Q: The target is a YhcH/YjgK/YiaL family protein from Bacteroidota.

Target sequence: MIFDRIEKINEYGLDLNFIVDDLKQKKFVKGKYNIDEPNFFGIDLEYITKDSKEGIWEAHRKYLDIHIILEGKEIIEIADINEAESTKEYEDDYELFNSIAQHKIYLRPGYFLILFPHEVHKTSVKTDEAIAVKKKVFKKLL

Starting minibinder: MPEIEEVEVRQVAPEAVLVTARVDGEEVELALGAKGWDLVEKVTERDEEEIRRLAVEKIREYLERHQ

Folding the sequences together gives this model.
Amino acid sequence: MIFDRIEKINEYGLDLNFIVDDLKQKKFVKGKYNIDEPNFFGIDLEYITKDSKEGIWEAHRKYLDIHIILEGKEIIEIADINEAESTKEYEDDYELFNSIAQHKIYLRPGYFLILFPHEVHKTSVKTDEAIAVKKKVFKKLL
Amino acid sequence: MPEIEEVEVRQVAPEAVLVTARVDGEEVELALGAKGWDLVEKVTERDEEEIRRLAVEKIREYLERHQ
Repeated sequence: MIFDRIEKINEYGLDLNFIVDDLKQKKFVKGKYNIDEPNFFGIDLEYITKDSKEGIWEAHRKYLDIHIILEGKEIIEIADINEAESTKEYEDDYELFNSIAQHKIYLRPGYFLILFPHEVHKTSVKTDEAIAVKKKVFKKLL
Repeated sequence: MPEIEEVEVRQVAPEAVLVTARVDGEEVELALGAKGWDLVEKVTERDEEEIRRLAVEKIREYLERHQ
């Protein structure tokens, strides 16, 4: 995983300028949108954070996940896929797991989190109280 | 054409749903993330008619891939 300030997003050699360009538009419209399919797309999400026990563990084999919160805050729990147990048959590009958090990332405005295929994660976990979140998720095909 | 019954859709994450059904008497479970966004969107909108239509479509596509 990579967790850092938004200003650092281009310092990791991952060809993420499409995210910088998207954020400059200052546009948030709930839903999935094309940036350069199949290579790049985005999803603008709104939700209420929830207790960790209500969340699910997931991973993606084909796409990097890049999470950027615009409003609110959440915990993202992370574990190595080798320490997790797959619970449903894989269907492209989504898989469910049972796991225990090895890392907890406090994601909030001004930061990004990149998740790789070997990182199972549980998103949308409340920090203290359940609150509303506006989040952009970018997908980059590997 | 296989008989698809007892179709249920549950949102399991903001961007993901779980579809369950009985197909010719056997249970099928299908987890869909971003590639199933059209269904996720309809679940979020609570458009029950479109939820069922899209869920059946996703199950049929799944069955065609696993022949």

All structures and binding effects here are computed, not measured, with a model scoring each interface. What does the binder replacement A13S do in the first step?

A: A13, on the binder's first strand, rests against target I56. Predicted affinity is about the same with serine, so the starting design remains the current lead. Serine only grazes target I56, E58 and Y94, and its hydroxyl seems to add little.

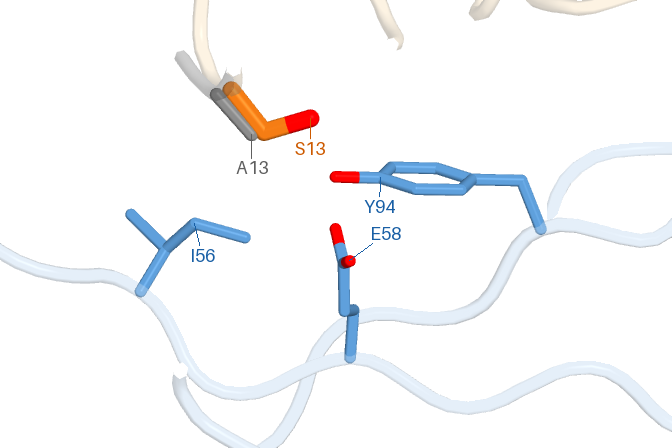
A13S with target I56, E58 and Y94, showing the old side chain in gray, the new one in orange and target residues in blue. Throughout, dashed lines are the polar contacts of just the one model drawn; the description keeps to bonds found in a majority of the models.

Q: What about A13V together with R65V?

A: A13 touches target I56, while R65, on the second helix, forms a salt bridge with target E91. Predicted affinity falls sharply, and the binder cannot be placed with confidence. Branched valine may crowd position 13, or the salt bridge may be missed; this step cannot separate the two.

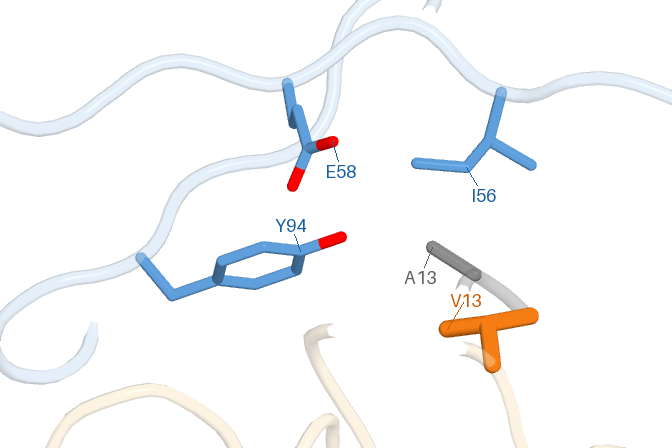
A13V with target I56, E58 and Y94, the variant superimposed on the earlier pose.

Q: And P14F?

A: P14 sits in a binder loop against target L45 and Y47. The variant is predicted to bind more weakly. No reliable pose emerges, so it is only an inference that the loop needs proline's compact, rigid ring.

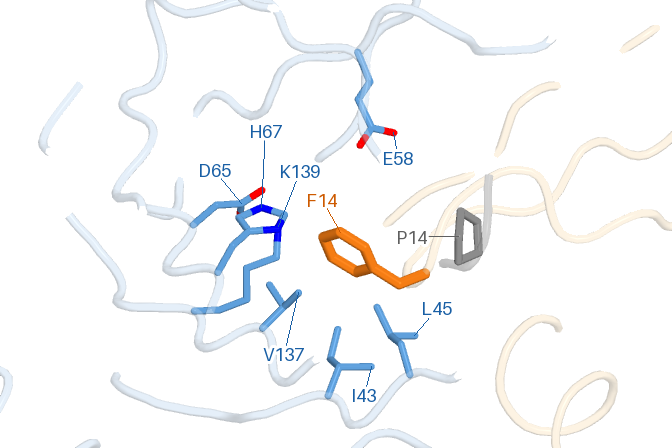
P14F with target I43, L45, E58, D65, H67, V137 and K139.

Q: How does L32I fare?

A: L32, on the third strand, makes only glancing contact with target Y94. The score is essentially level, and leucine stays. Isoleucine just brushes target D92, suggesting that neither isomer contributes much in this design.

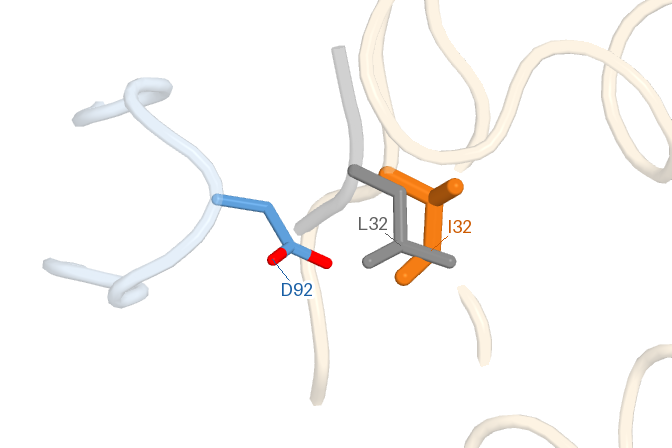
L32I beside target D92.

Q: What happens with K35L?

A: K35, in a binder loop, lies against target D92 and forms a salt bridge with it. Predicted affinity rises, making this the current lead. Leucine contacts target F41, D92 and D93. Nonpolar contact with the F41 ring probably outweighs the lost charge pair.

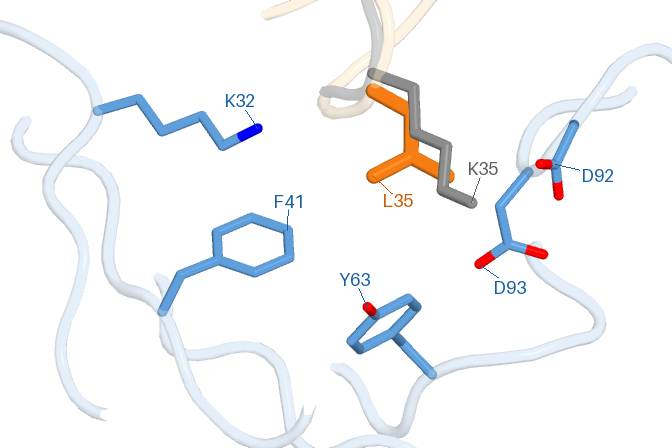
K35L among target K32, F41, Y63, D92 and D93.

Q: With L35 in place, what does E29D do?

A: E29, on the third strand, has a salt bridge with target K88. Predicted affinity hardly moves, so the replacement is not kept. Aspartate preserves the bridge, presumably because the flexible lysine can reach either acid.

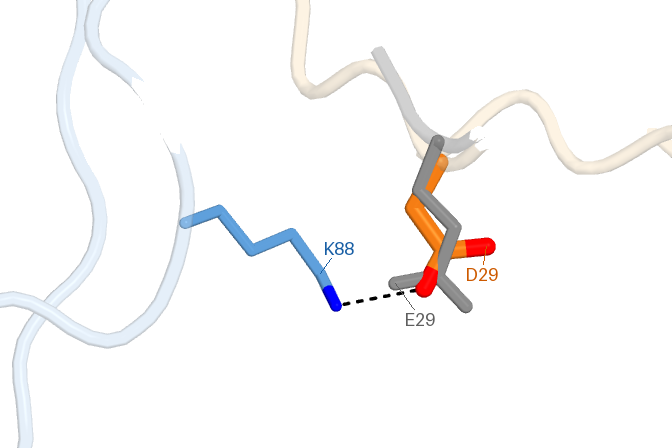
E29D beside target K88.

Q: What about P14Q?

A: The proline nestles against target L45 and Y47, and replacing it is inferior by the score. Glutamine still touches both, but binder E15 loses contact with target L45, and binder Y62 loses its hydrogen bond to target E89. A more flexible loop may seat the binder less well.

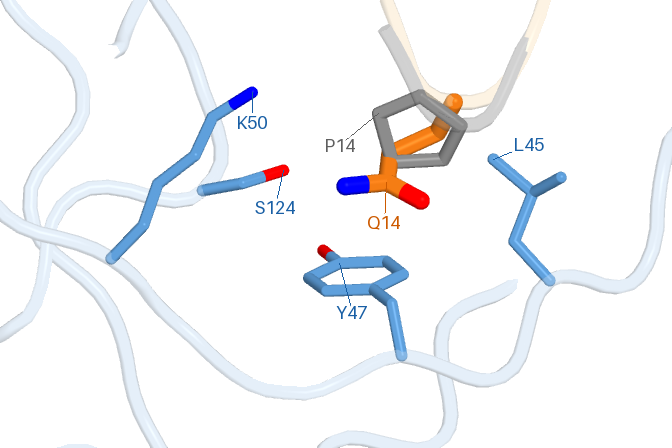
P14Q with target L45, Y47, K50 and S124.

Q: And P14F, this time alongside L35?

A: Again the proline starts against target L45 and Y47. Predicted affinity decreases. Phenylalanine meets target Y47, K50 and S124 but leaves L45, and the same binder E15 and Y62 contacts disappear. With both a polar and an aromatic substitute falling short, proline's shape is the likely requirement.

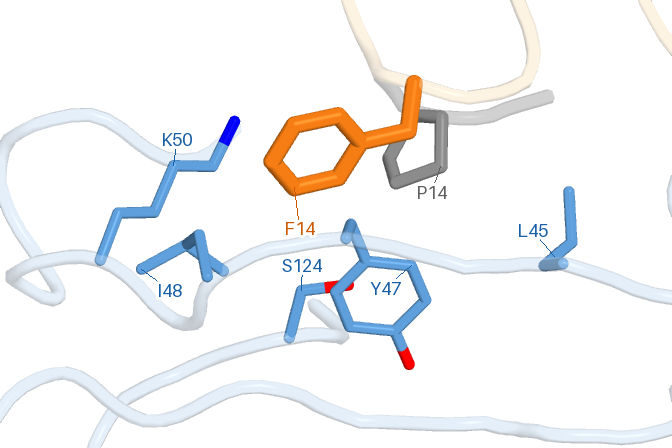
P14F with target L45, Y47, I48, K50 and S124.

Q: What does L32W do?

A: Binder L32 is marginal to the starting interface, just skimming target Y94. With tryptophan, the design is predicted to bind far more weakly, and no dependable complex emerges. Since isoleucine is tolerated in the starting design, the much larger ring may simply lack room.

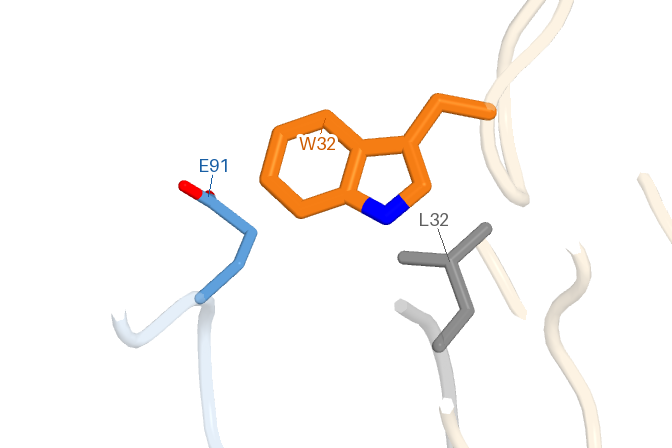
L32W near target E91, the variant superimposed on the earlier pose.

Q: How do A13S and G36N fare together?

A: A13 touches target I56, and the binder's loop residue G36 has no consistent target partner. The pair is predicted to bind more tightly and joins L35 in the current lead. S13 rests on target I56, while N36 lightly touches target D92. Binder L32 now meets target E91, and binder E15 gains a salt bridge to target K139 while also nearing the acidic D65. A13S alone is neutral in the starting design, which points toward G36N or the combination, but G36N is not tested alone.

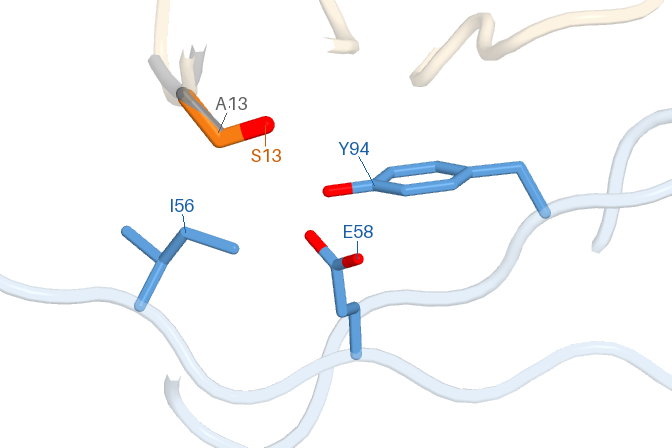
A13S with target I56, E58 and Y94.

Q: What happens with A16E?

A: A16, on the second strand, lies against target Y94. Predicted affinity falls steeply. Glutamate keeps that contact but comes close to target E58, and binder A31 loses touch with target Y94. Charge repulsion and added bulk are plausible causes.

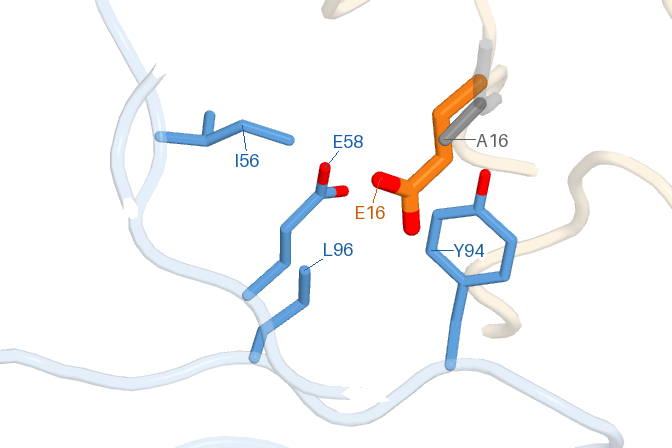
A16E among target I56, E58, Y94 and L96.

Q: And Y62D?

A: Y62, on the second helix, leans on target E89 and E91 and hydrogen-bonds to E89. This variant is predicted to bind more weakly. Aspartate gives up those contacts and places a negative charge near target E91, apparently trading a useful ring and hydroxyl for repulsion.

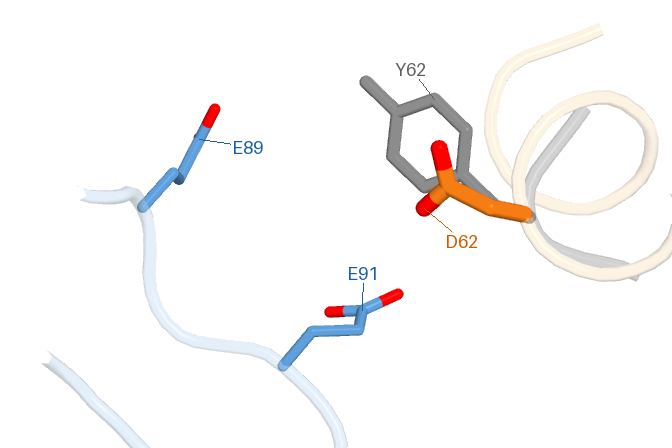
Y62D beside target E89 and E91.

Q: What does A31Y do?

A: A31, on the third strand, fits against target Y94 and L96. Tyrosine is inferior by the score. It retains both partners and adds target K88, but the binder loses contacts from L32 to target E91 and from L35 to target Y63, plus the Y62 hydrogen bond to target E89. The ring may prop the surfaces apart.

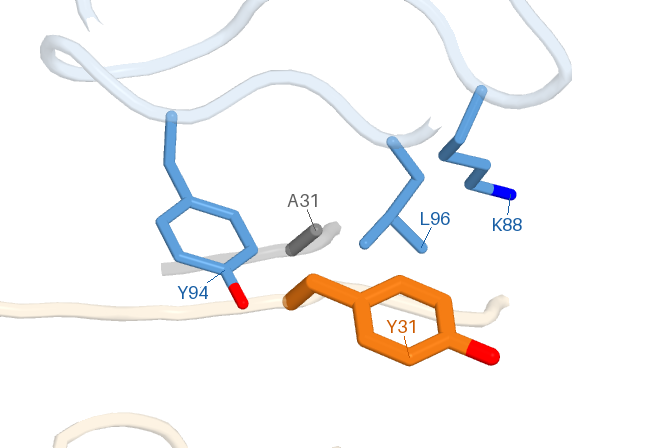
A31Y with target K88, Y94 and L96.

Q: How about I51A?

A: I51, on the second helix, has no lasting contact with the target. Predicted affinity increases, and A51 is carried into the current lead. Alanine has no steady target partner either. Binder N36 gains a hydrogen bond to target D92, while binder E15 loses its bridge to target K139 and binder L30 leaves target E91. The helix may settle differently, but the contacts do not clearly explain the gain.

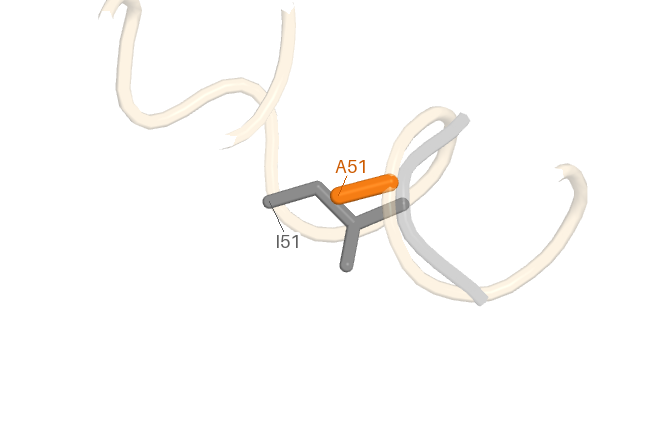
I51A, with no target residue close enough to be drawn.

Q: What about E15N with L32I?

A: The binder's loop residue E15 touches target L45, near the acidic E58 and D65, and binder L32 rests on target E91. Predicted affinity decreases greatly. N15 only grazes target L45 and E58, I32 has no stable partner, and binder N36 loses its hydrogen bond. Reduced packing may be responsible. L32I is neutral earlier, but leucine lacks its E91 contact there, so either replacement could matter now.

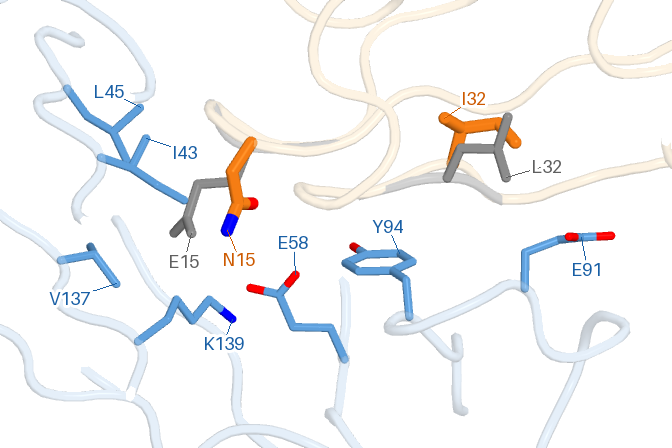
E15N and L32I with target I43, L45, E58, E91, Y94, V137 and K139.

Q: How does A31R fare?

A: The alanine's methyl group sits against target Y94 and L96. With arginine, the binder is predicted to bind much more weakly. Both contacts survive, but binder L35 parts from target D93 and binder Y62 loses its hydrogen bond to target E89. A long, charged side chain probably fits this close, largely nonpolar spot poorly.

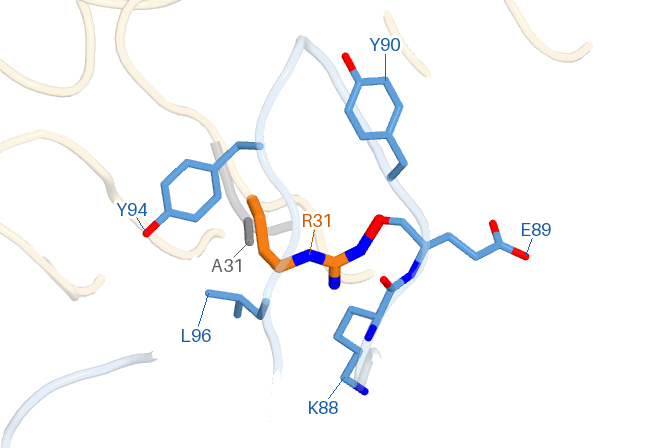
A31R among target K88, E89, Y90, Y94 and L96.

Q: And A31F?

A: Starting from the same alanine contacts with target Y94 and L96, predicted affinity falls. Phenylalanine keeps them and reaches target K88, yet binder P14 loses target L45 and binder L35 loses target Y63. All three large substitutes cost contacts elsewhere, suggesting that size is the shared problem.

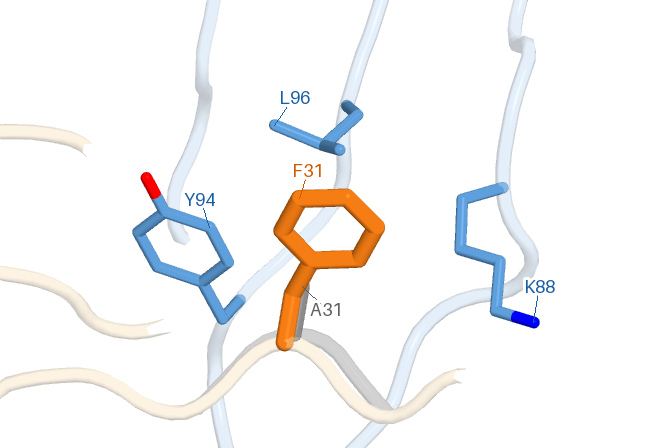
A31F with target K88, Y94 and L96.

Q: What does E15R do?

A: E15 lies against target L45, close to the similarly charged E58 and D65. The charge reversal is inferior by the score. Arginine keeps target L45, forms salt bridges with both acids and hydrogen-bonds to target H60 and H121, so the contacts alone do not explain the result. Its approach to the positive target K139, or the loss of binder N36's hydrogen bond to target D92, may offset those gains.

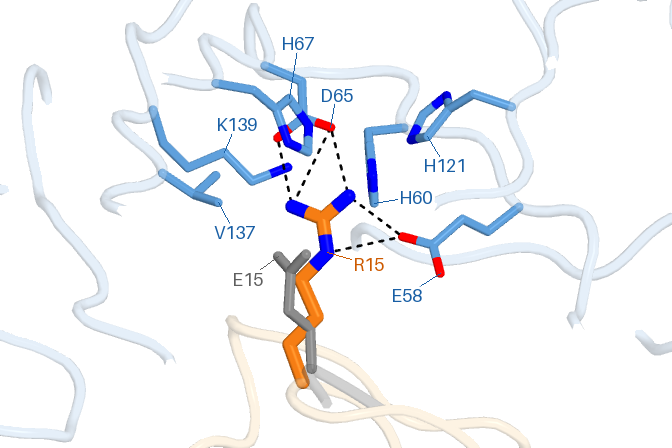
E15R among target E58, H60, D65, H67, H121, V137 and K139.

Q: What happens with E15P?

A: The glutamate again starts on target L45, near E58 and D65. Predicted affinity falls by a wide margin. Proline still touches target L45, but binder P14 and W37 both lose it. A second consecutive proline may force the loop into an unsuitable shape.

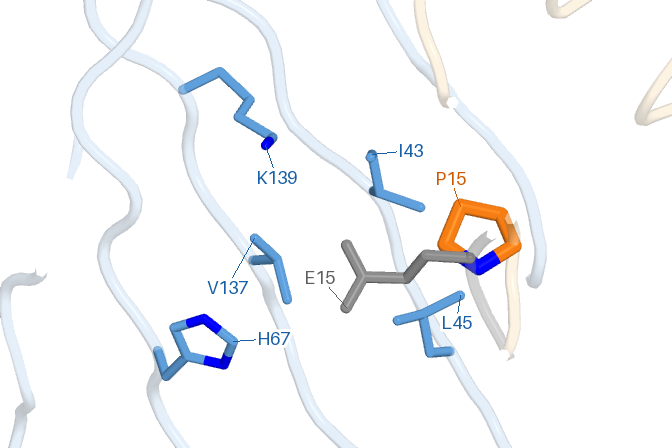
E15P with target I43, L45, H67, V137 and K139.

Q: Which design ranks highest overall?

A: The one carrying A13S, K35L, G36N and I51A. It is predicted to bind far more tightly than the start, and its interface is modelled with confidence.

Its sequence: MPEIEEVEVRQVSPEAVLVTARVDGEEVELALGALNWDLVEKVTERDEEEARRLAVEKIREYLERHQ

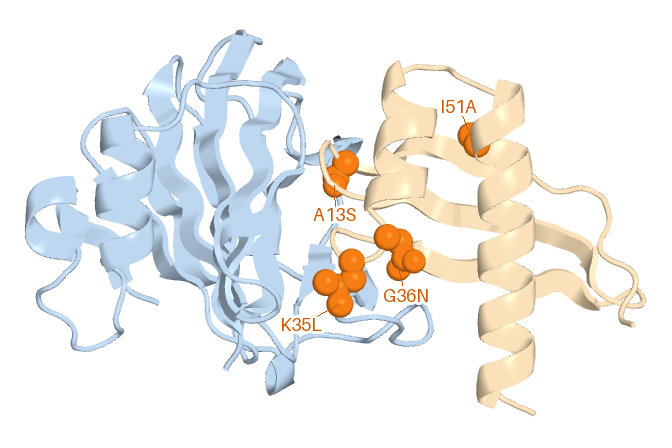
The whole final complex, with the target pale blue, the binder pale orange and side chains that differ from the start as orange spheres.

Q: What does this target want from a binder?

A: The predictions favor nonpolar contact with the target's strands: binder P14 on target L45 and Y47, and binder A34 and L35 on target F41, with leucine preferred to lysine at 35. Binder W37 spans target G31, K32, I43 and L45, though no step tests it. Small residues suit binder positions 16 and 31, facing target Y94, and either alanine or serine serves at 13, beside target I56.

Along the target's acidic loop, the favored design offers hydrogen-bond donors and positive charge: binder N36 to target D92, Y62 to target E89, H66 to target E91, and R65 to target E91 and D92. Either acid at binder position 29 pairs with target K88. Alanine is preferred to isoleucine at 51, away from the interface, and glutamate ranks best of the residues tried at 15 despite its acidic neighbors.

The predictions disfavor replacing P14, large side chains at 31, tryptophan at 32, proline or arginine at 15, and new acids at 16 or 62. They also caution against judging a replacement by its own new contacts, since these can come at the expense of others across the interface.